# Nanobody variants against a FabA-like domain protein

An arginine on a β-strand, with glutamates nearby, is the most distinctive residue of this site on a FabA-like domain protein from Desulfovibrio. The site also takes in a proline-rich N-terminal segment and part of a helix. All structures and binding outcomes described here are computed predictions, not measurements.

Target sequence: MMPPLEAVLRFPGHASLLADHFPGAPRVPGSCLLEAMRRAVEEAFPSRRVCAVRRARFRHFVLPDSDLLCRMEPGDRGDALPSEVRCRLLHGDACLAEAVFSLE

Starting nanobody sequence: EVQLLESGGGEVQPGGSLRLSCAASGFTFSSSQISWYRQAPGKQREWVSVILITGSIYYAESVKGRFTISRDNAKNTLYLQMSSLRAEDTAVYYCAKFELSNRRFTYYWGQGTLVTVKP

In silico complex, binder last:
Amino acid sequence: MMPPLEAVLRFPGHASLLADHFPGAPRVPGSCLLEAMRRAVEEAFPSRRVCAVRRARFRHFVLPDSDLLCRMEPGDRGDALPSEVRCRLLHGDACLAEAVFSLE
Amino acid sequence: EVQLLESGGGEVQPGGSLRLSCAASGFTFSSSQISWYRQAPGKQREWVSVILITGSIYYAESVKGRFTISRDNAKNTLYLQMSSLRAEDTAVYYCAKFELSNRRFTYYWGQGTLVTVKP
Repeated sequence: MMPPLEAVLRFPGHASLLADHFPGAPRVPGSCLLEAMRRAVEEAFPSRRVCAVRRARFRHFVLPDSDLLCRMEPGDRGDALPSEVRCRLLHGDACLAEAVFSLE
Repeated sequence: EVQLLESGGGEVQPGGSLRLSCAASGFTFSSSQISWYRQAPGKQREWVSVILITGSIYYAESVKGRFTISRDNAKNTLYLQMSSLRAEDTAVYYCAKFELSNRRFTYYWGQGTLVTVKP
């Protein structure tokens, strides 16, 4: 059984994609947040692949150039290998986004 | 260079207590994810407890309520207070540092300290 893990994720502010989505008040799009969380899960569990997103929730805007903590929590299935991982993007005490990924 | 040095292992009777220490160097201790693992003879290494980067603490179900993880950032030292020890707690205990490096999650391990629970 794998423990909970945390990793630092960074979202650079200079990508032209951000400028196209929110001119004048750039924010990291939810799809970018989701992809970064998905990649962190696959890097943490390299023998597994994400096959589905069961839930995603975007609670607050994420500003460019932010360092966020991605907390990855494997499903609580006793001794079995996890089939799901819950991810939360954290900044200080705030949860900015979360997703639940299914693994194969 | 990351270094992790465990100490405090020994022989103890069932129901007894031990405190393990892990002296750390070569990285920023206070902002790192650090954990205890154990490996019983002939078994795979298993997770025991972790302090995450945020300071959040988690325990494996088999040790919850009996073991307490803590750290002293001034001394760069991780601790595991073990109580109500049982025969199945007999193992080599390892301190481990977890990090993301070059888009790859990496564990750094200490040499381990042996805990033997005997009648």

In the starting design, the binder's CDR2 loop lies against target Pro4, Leu5, Glu6, Leu69, Arg71 and Glu73. CDR1 meets target Leu5 and Glu6, while CDR3 reaches from Leu5 to the helix bearing Arg39, Glu43 and Ala44. Each mutant is made from the best design so far and compared with it, and a mutation is carried forward only if it ranks better.

## CDR2 beside target Pro4

The binder mutation Tyr58→Glu ranks far worse. Tyrosine rests against target Pro4 and hydrogen-bonds to Glu73, whereas the mutant cannot be placed on the target with confidence. Losing the ring and bringing a negative charge near Glu73 may both contribute.

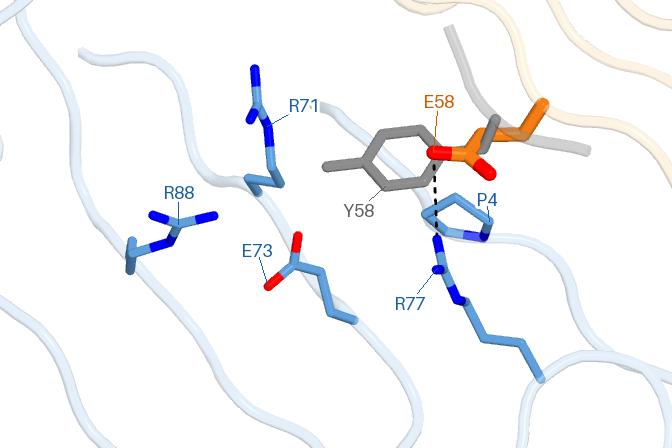
Tyr58→Glu is shown with the old side chain in gray, the new one in orange, and target Pro4, Arg71, Glu73, Arg77 and Arg88 in blue. The close-ups each come from a single predicted structure, whose polar contacts are dashed; only those that persist from model to model count as bonds in the text.

With Tyr58→Phe, the ranking is about the same, so tyrosine stays. Phenylalanine keeps the contact with target Pro4 but lacks the hydroxyl that bonds to Glu73. Aromatic rings stack well against proline, and the ring appears to matter more here than the hydrogen bond.

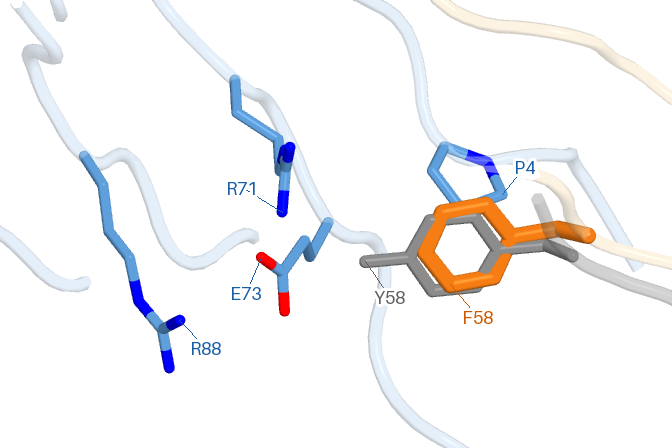
Tyr58→Phe is shown with target Pro4, Arg71, Glu73 and Arg88.

## CDR3 at the N-terminus and the helix

Tyr107→Val, in CDR3, gives a far worse design. The tyrosine only grazes target Met2 and Leu5, yet without it no reliable binding mode emerges. Such light contacts do not explain the drop, though the ring may help hold CDR3 in shape.

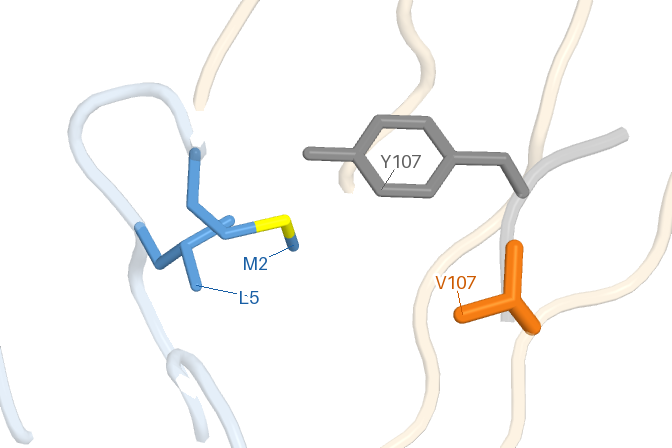
Tyr107→Val appears beside target Met2 and Leu5.

In the same loop, Arg103→Leu ranks worse. Arginine lies against target Glu43 and forms a salt bridge with it, despite the like charge of target Arg39 close by. The mutant's placement is uncertain, perhaps because a purely hydrophobic side chain suits this charged stretch of helix poorly.

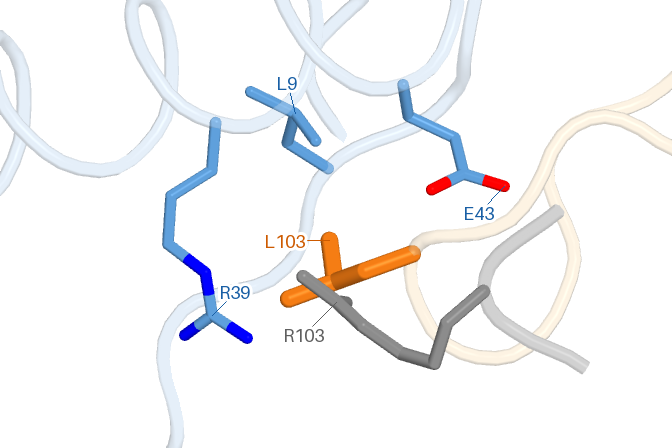
Arg103→Leu is drawn with target Leu9, Arg39 and Glu43.

## CDR2 around target Glu6 and Arg71

The Leu52→Met mutant ranks far worse. Binder Leu52 nestles among target Pro4, Leu5, Glu6 and Arg71, and with methionine the complex is no longer confidently predicted. Both side chains are hydrophobic, which suggests that leucine's shorter, branched shape is important.

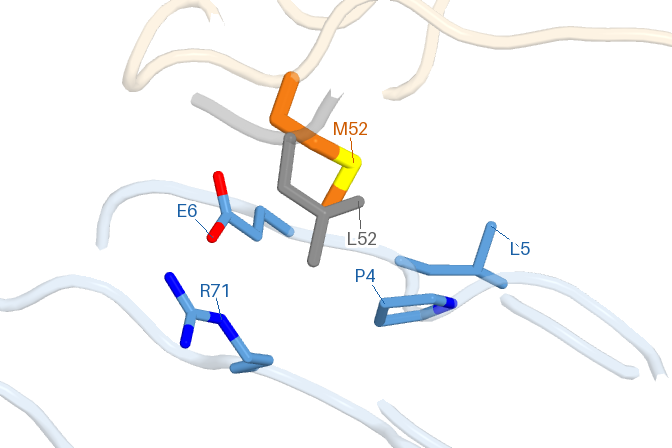
Leu52→Met is shown among target Pro4, Leu5, Glu6 and Arg71.

Ser56→Glu ranks better and is carried forward. Serine's hydrogen bond to target Arg71 gives way to a packing contact with the same residue, and binder Gln33 loses its contact with target Leu5. A negative charge near the arginine plausibly helps, although no salt bridge appears in this structure.

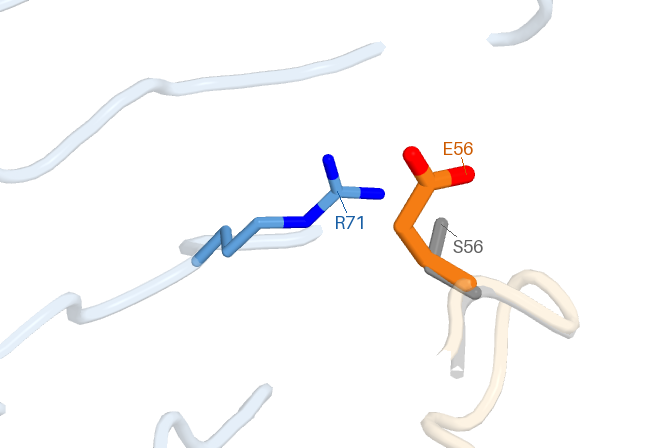
Ser56→Glu is shown next to target Arg71.

Adding Thr54→Ser ranks better too, making this the best design so far. Serine preserves threonine's backbone hydrogen bond to target Glu6 and its side-chain bonds to Glu6 and Arg71. Packing against Glu6 is lost, as is a contact between binder Leu100 and target Ala44. The contacts do not account for the gain, but removing the methyl group may let the polar groups settle more comfortably.

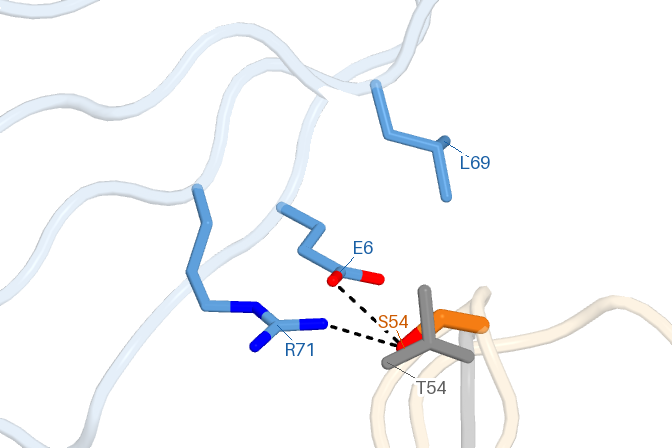
Thr54→Ser is drawn with target Glu6, Leu69 and Arg71.

## CDR1 on the strand and CDR3 on the helix

In CDR1, Gln33→His ranks far worse. In the best design so far, glutamine again touches target Leu5 and hydrogen-bonds to the backbone of Glu6. The histidine mutant has no dependable placement, possibly because a rigid ring cannot reproduce the reach and geometry of the amide.

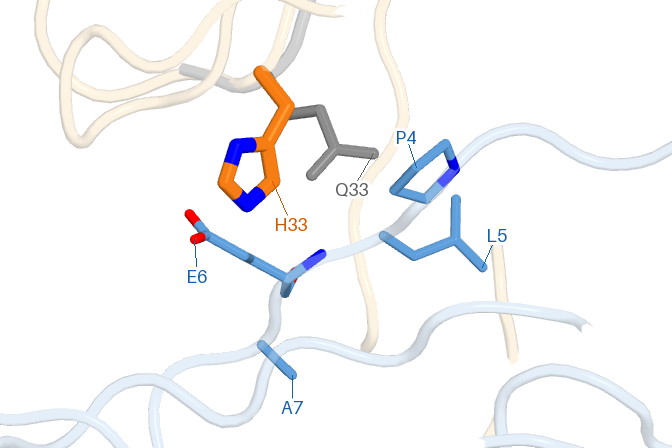
Gln33→His is laid onto the earlier design's pose, with target Pro4, Leu5, Glu6 and Ala7.

The CDR3 mutation Phe105→Lys leaves the ranking essentially unchanged and is not kept. Phenylalanine lies against target Glu43 and Ala44, while lysine finds no lasting partner. Binder Leu100 regains its contact with Ala44, which may offset the loss.

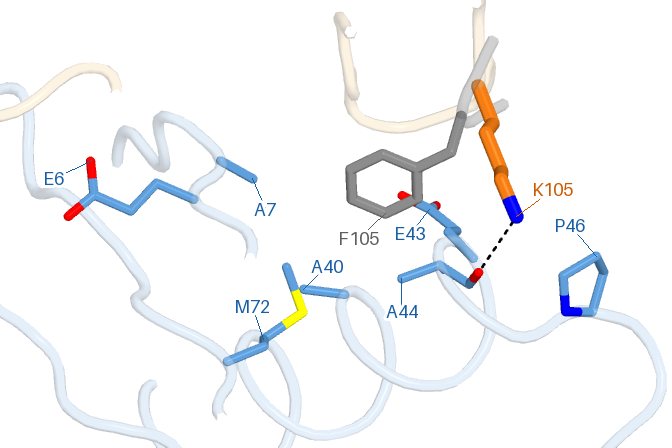
Phe105→Lys is shown with target residues including Glu43, Ala44 and Pro46.

## Along the target's N-terminal segment

Leu52→Lys, in CDR2, ranks far worse. Leucine's fit against target Pro4, Leu5, Glu6 and Arg71 is replaced by an uncertain binding mode. Like methionine, lysine is long and unbranched, again pointing to shape, and its charge may be a further burden beside Arg71.

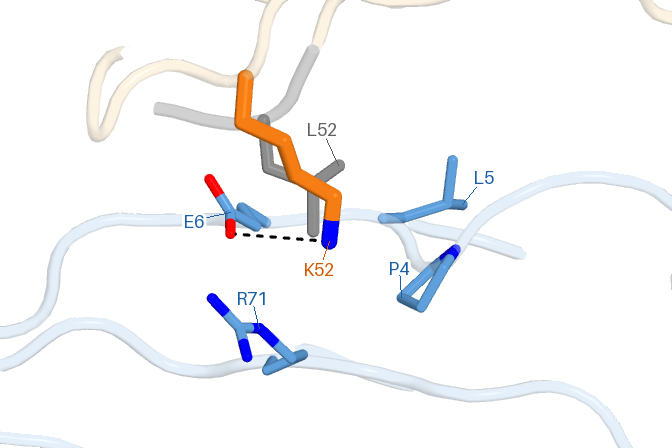
Leu52→Lys appears among target Pro4, Leu5, Glu6 and Arg71.

Tyr58→Lys also ranks far worse. At this stage tyrosine contacts only target Pro4. Lysine could in principle pair with target Glu73, but the mutant yields no convincing complex, consistent with a need for the aromatic ring.

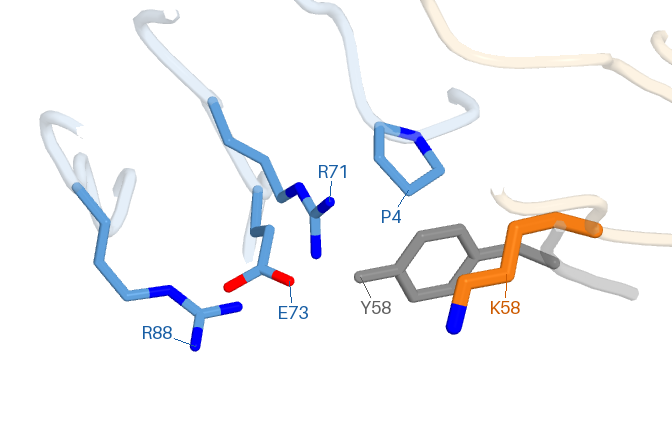
Tyr58→Lys is drawn with target Pro4, Arg71, Glu73 and Arg88.

With Leu100→Phe in CDR3, the design ranks about level, and leucine is retained. Either side chain sits against target Ala7 and Glu43. The position seems to have room for a larger hydrophobic group without benefiting from it.

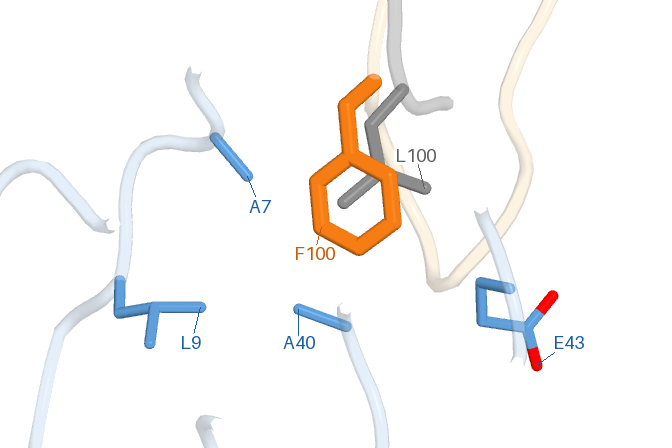
Leu100→Phe is shown with target Ala7, Leu9, Ala40 and Glu43.

The CDR1 mutant Gln33→Glu ranks far worse. Glutamine contacts target Leu5 and bonds to the Glu6 backbone, whereas the glutamate version cannot be positioned reliably. Glutamate has nearly the same shape but is charged and lacks a side-chain hydrogen-bond donor. Together with the histidine result, this suggests a need for a precisely placed neutral amide.

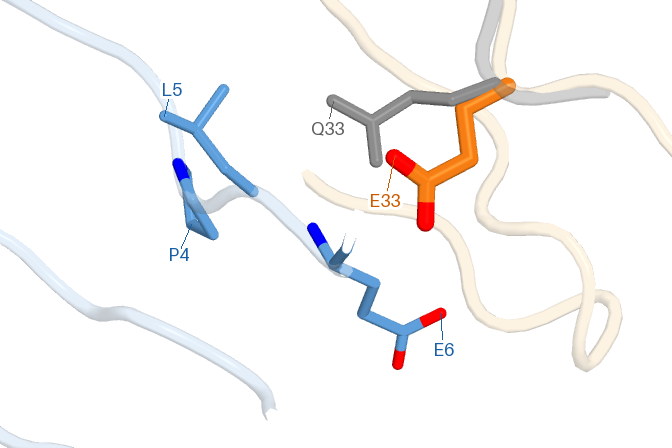
Gln33→Glu is superimposed on the earlier design's pose, with target Pro4, Leu5 and Glu6.

Tyr58→Glu, now made in a binder carrying Ser54 and Glu56, again ranks far worse. This time the glutamate touches target Pro4 and forms a salt bridge with Arg71. Binder Glu56 also gains a salt bridge to Arg71, and binder Gln33 a hydrogen bond to the Pro4 backbone, while binder Leu52 loses contact with target Leu5. The added polar interactions apparently cannot make up for the missing ring and the disturbed packing.

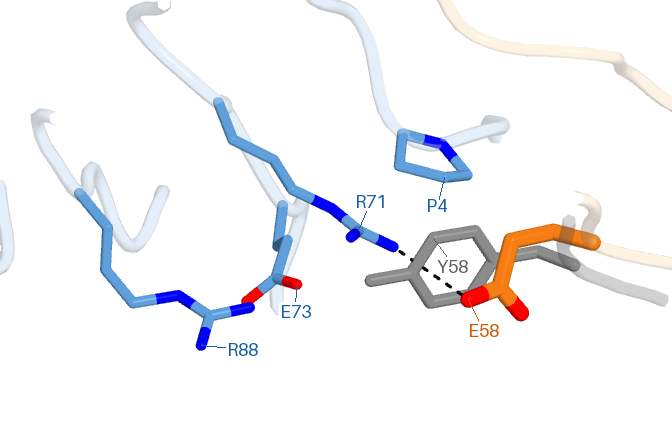
Tyr58→Glu is shown beside target Pro4, Arg71, Glu73 and Arg88.

## CDR3 around target Glu43

Arg103→Asn makes little difference to the ranking and is not adopted. In the best design so far, arginine rests against target Glu43 without a salt bridge. Asparagine only brushes that residue, and binder Phe105 loses its own contact with it, so close packing on Glu43 seems dispensable.

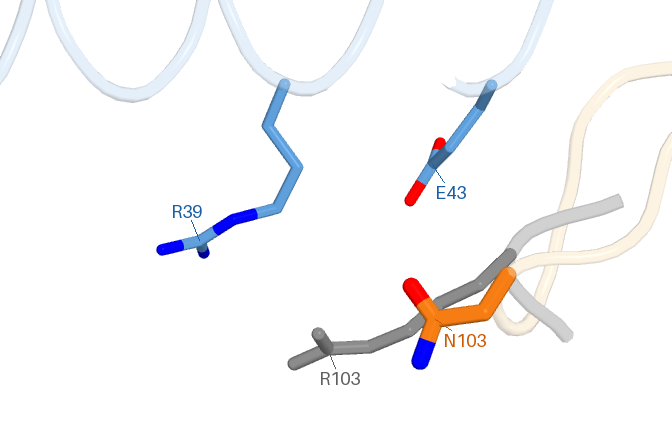
Arg103→Asn is drawn with target Arg39 and Glu43.

The Arg103→His mutant likewise ranks about the same, and arginine stays. Histidine keeps the contact with target Glu43, adds a hydrogen bond to it and also touches Arg39, to no evident advantage. Polarity may matter more here than any particular contact, although leucine was tested in an earlier design.

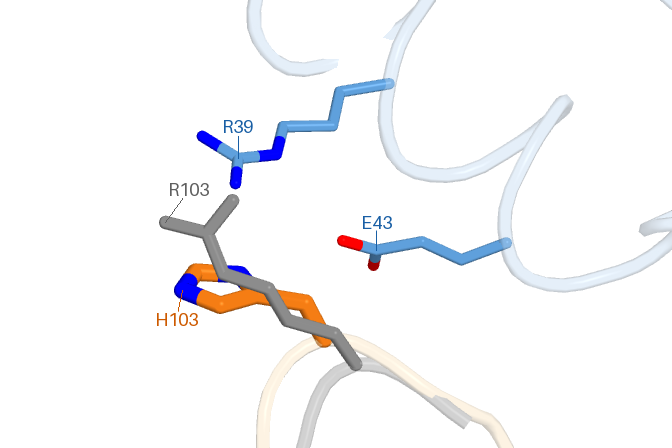
Arg103→His is shown with target Arg39 and Glu43.

Phe105→Pro ranks better and is kept. The position trades its contacts with target Glu43 and Ala44 for one with Pro46, in the loop beyond the helix. Binder Leu100 now reaches target Ala44, and binder Gln33 gains a hydrogen bond to the backbone of target Pro4. Lysine at position 105 also restores the Leu100 contact without improving the ranking, so the benefit more plausibly comes from the other new contacts or from proline stiffening CDR3.

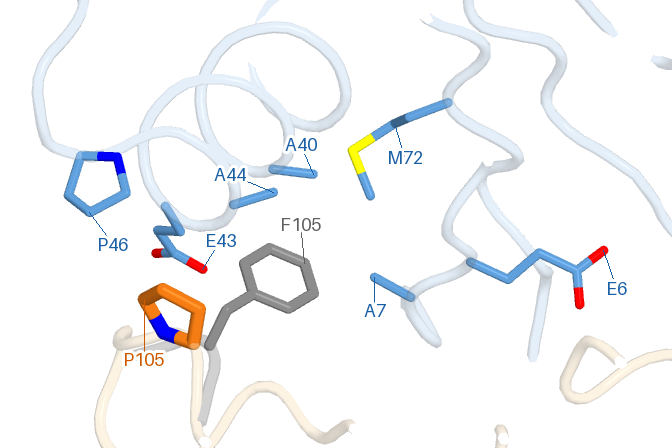
Phe105→Pro appears with target residues including Glu43, Ala44 and Pro46.

## The whole interface

The best design overall combines Ser56→Glu, Thr54→Ser and Phe105→Pro. It ranks far better than the starting design, and its interface is predicted with confidence.

Final nanobody sequence: EVQLLESGGGEVQPGGSLRLSCAASGFTFSSSQISWYRQAPGKQREWVSVILISGEIYYAESVKGRFTISRDNAKNTLYLQMSSLRAEDTAVYYCAKFELSNRRPTYYWGQGTLVTVKP

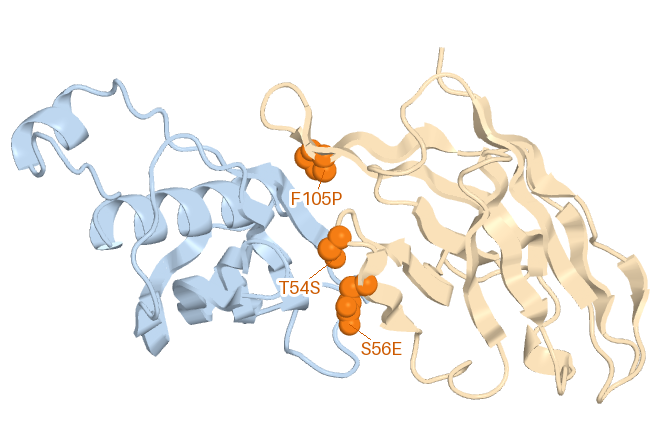
The final complex is shown with the target in pale blue, the binder in pale orange and the side chains that differ from the start as orange spheres.

The predictions favor a binder that closely fits the target's Pro4–Glu6 segment. That fit rests on binder Gln33, whose amide bonds to the target backbone, on the branched Leu52, and on an aromatic ring, tyrosine or phenylalanine, at position 58. Binder Tyr107 is also strongly preferred to valine despite its light contacts. Binder Trp47, Ile53 and Phe98 touch the same segment, but their importance is untested.

Around target Arg71, the favored binder residues are a small hydroxyl-bearing serine at position 54 and a glutamate at 56. The side facing the helix is more permissive: position 100 accepts leucine or phenylalanine, position 103 accepts arginine, asparagine or histidine, and proline leads the residues tried at 105.

For predicted binding, the changes to avoid are histidine or glutamate at binder position 33, long unbranched side chains at 52, leucine at 103, and a charged residue in place of the ring at 58, even when it adds a salt bridge.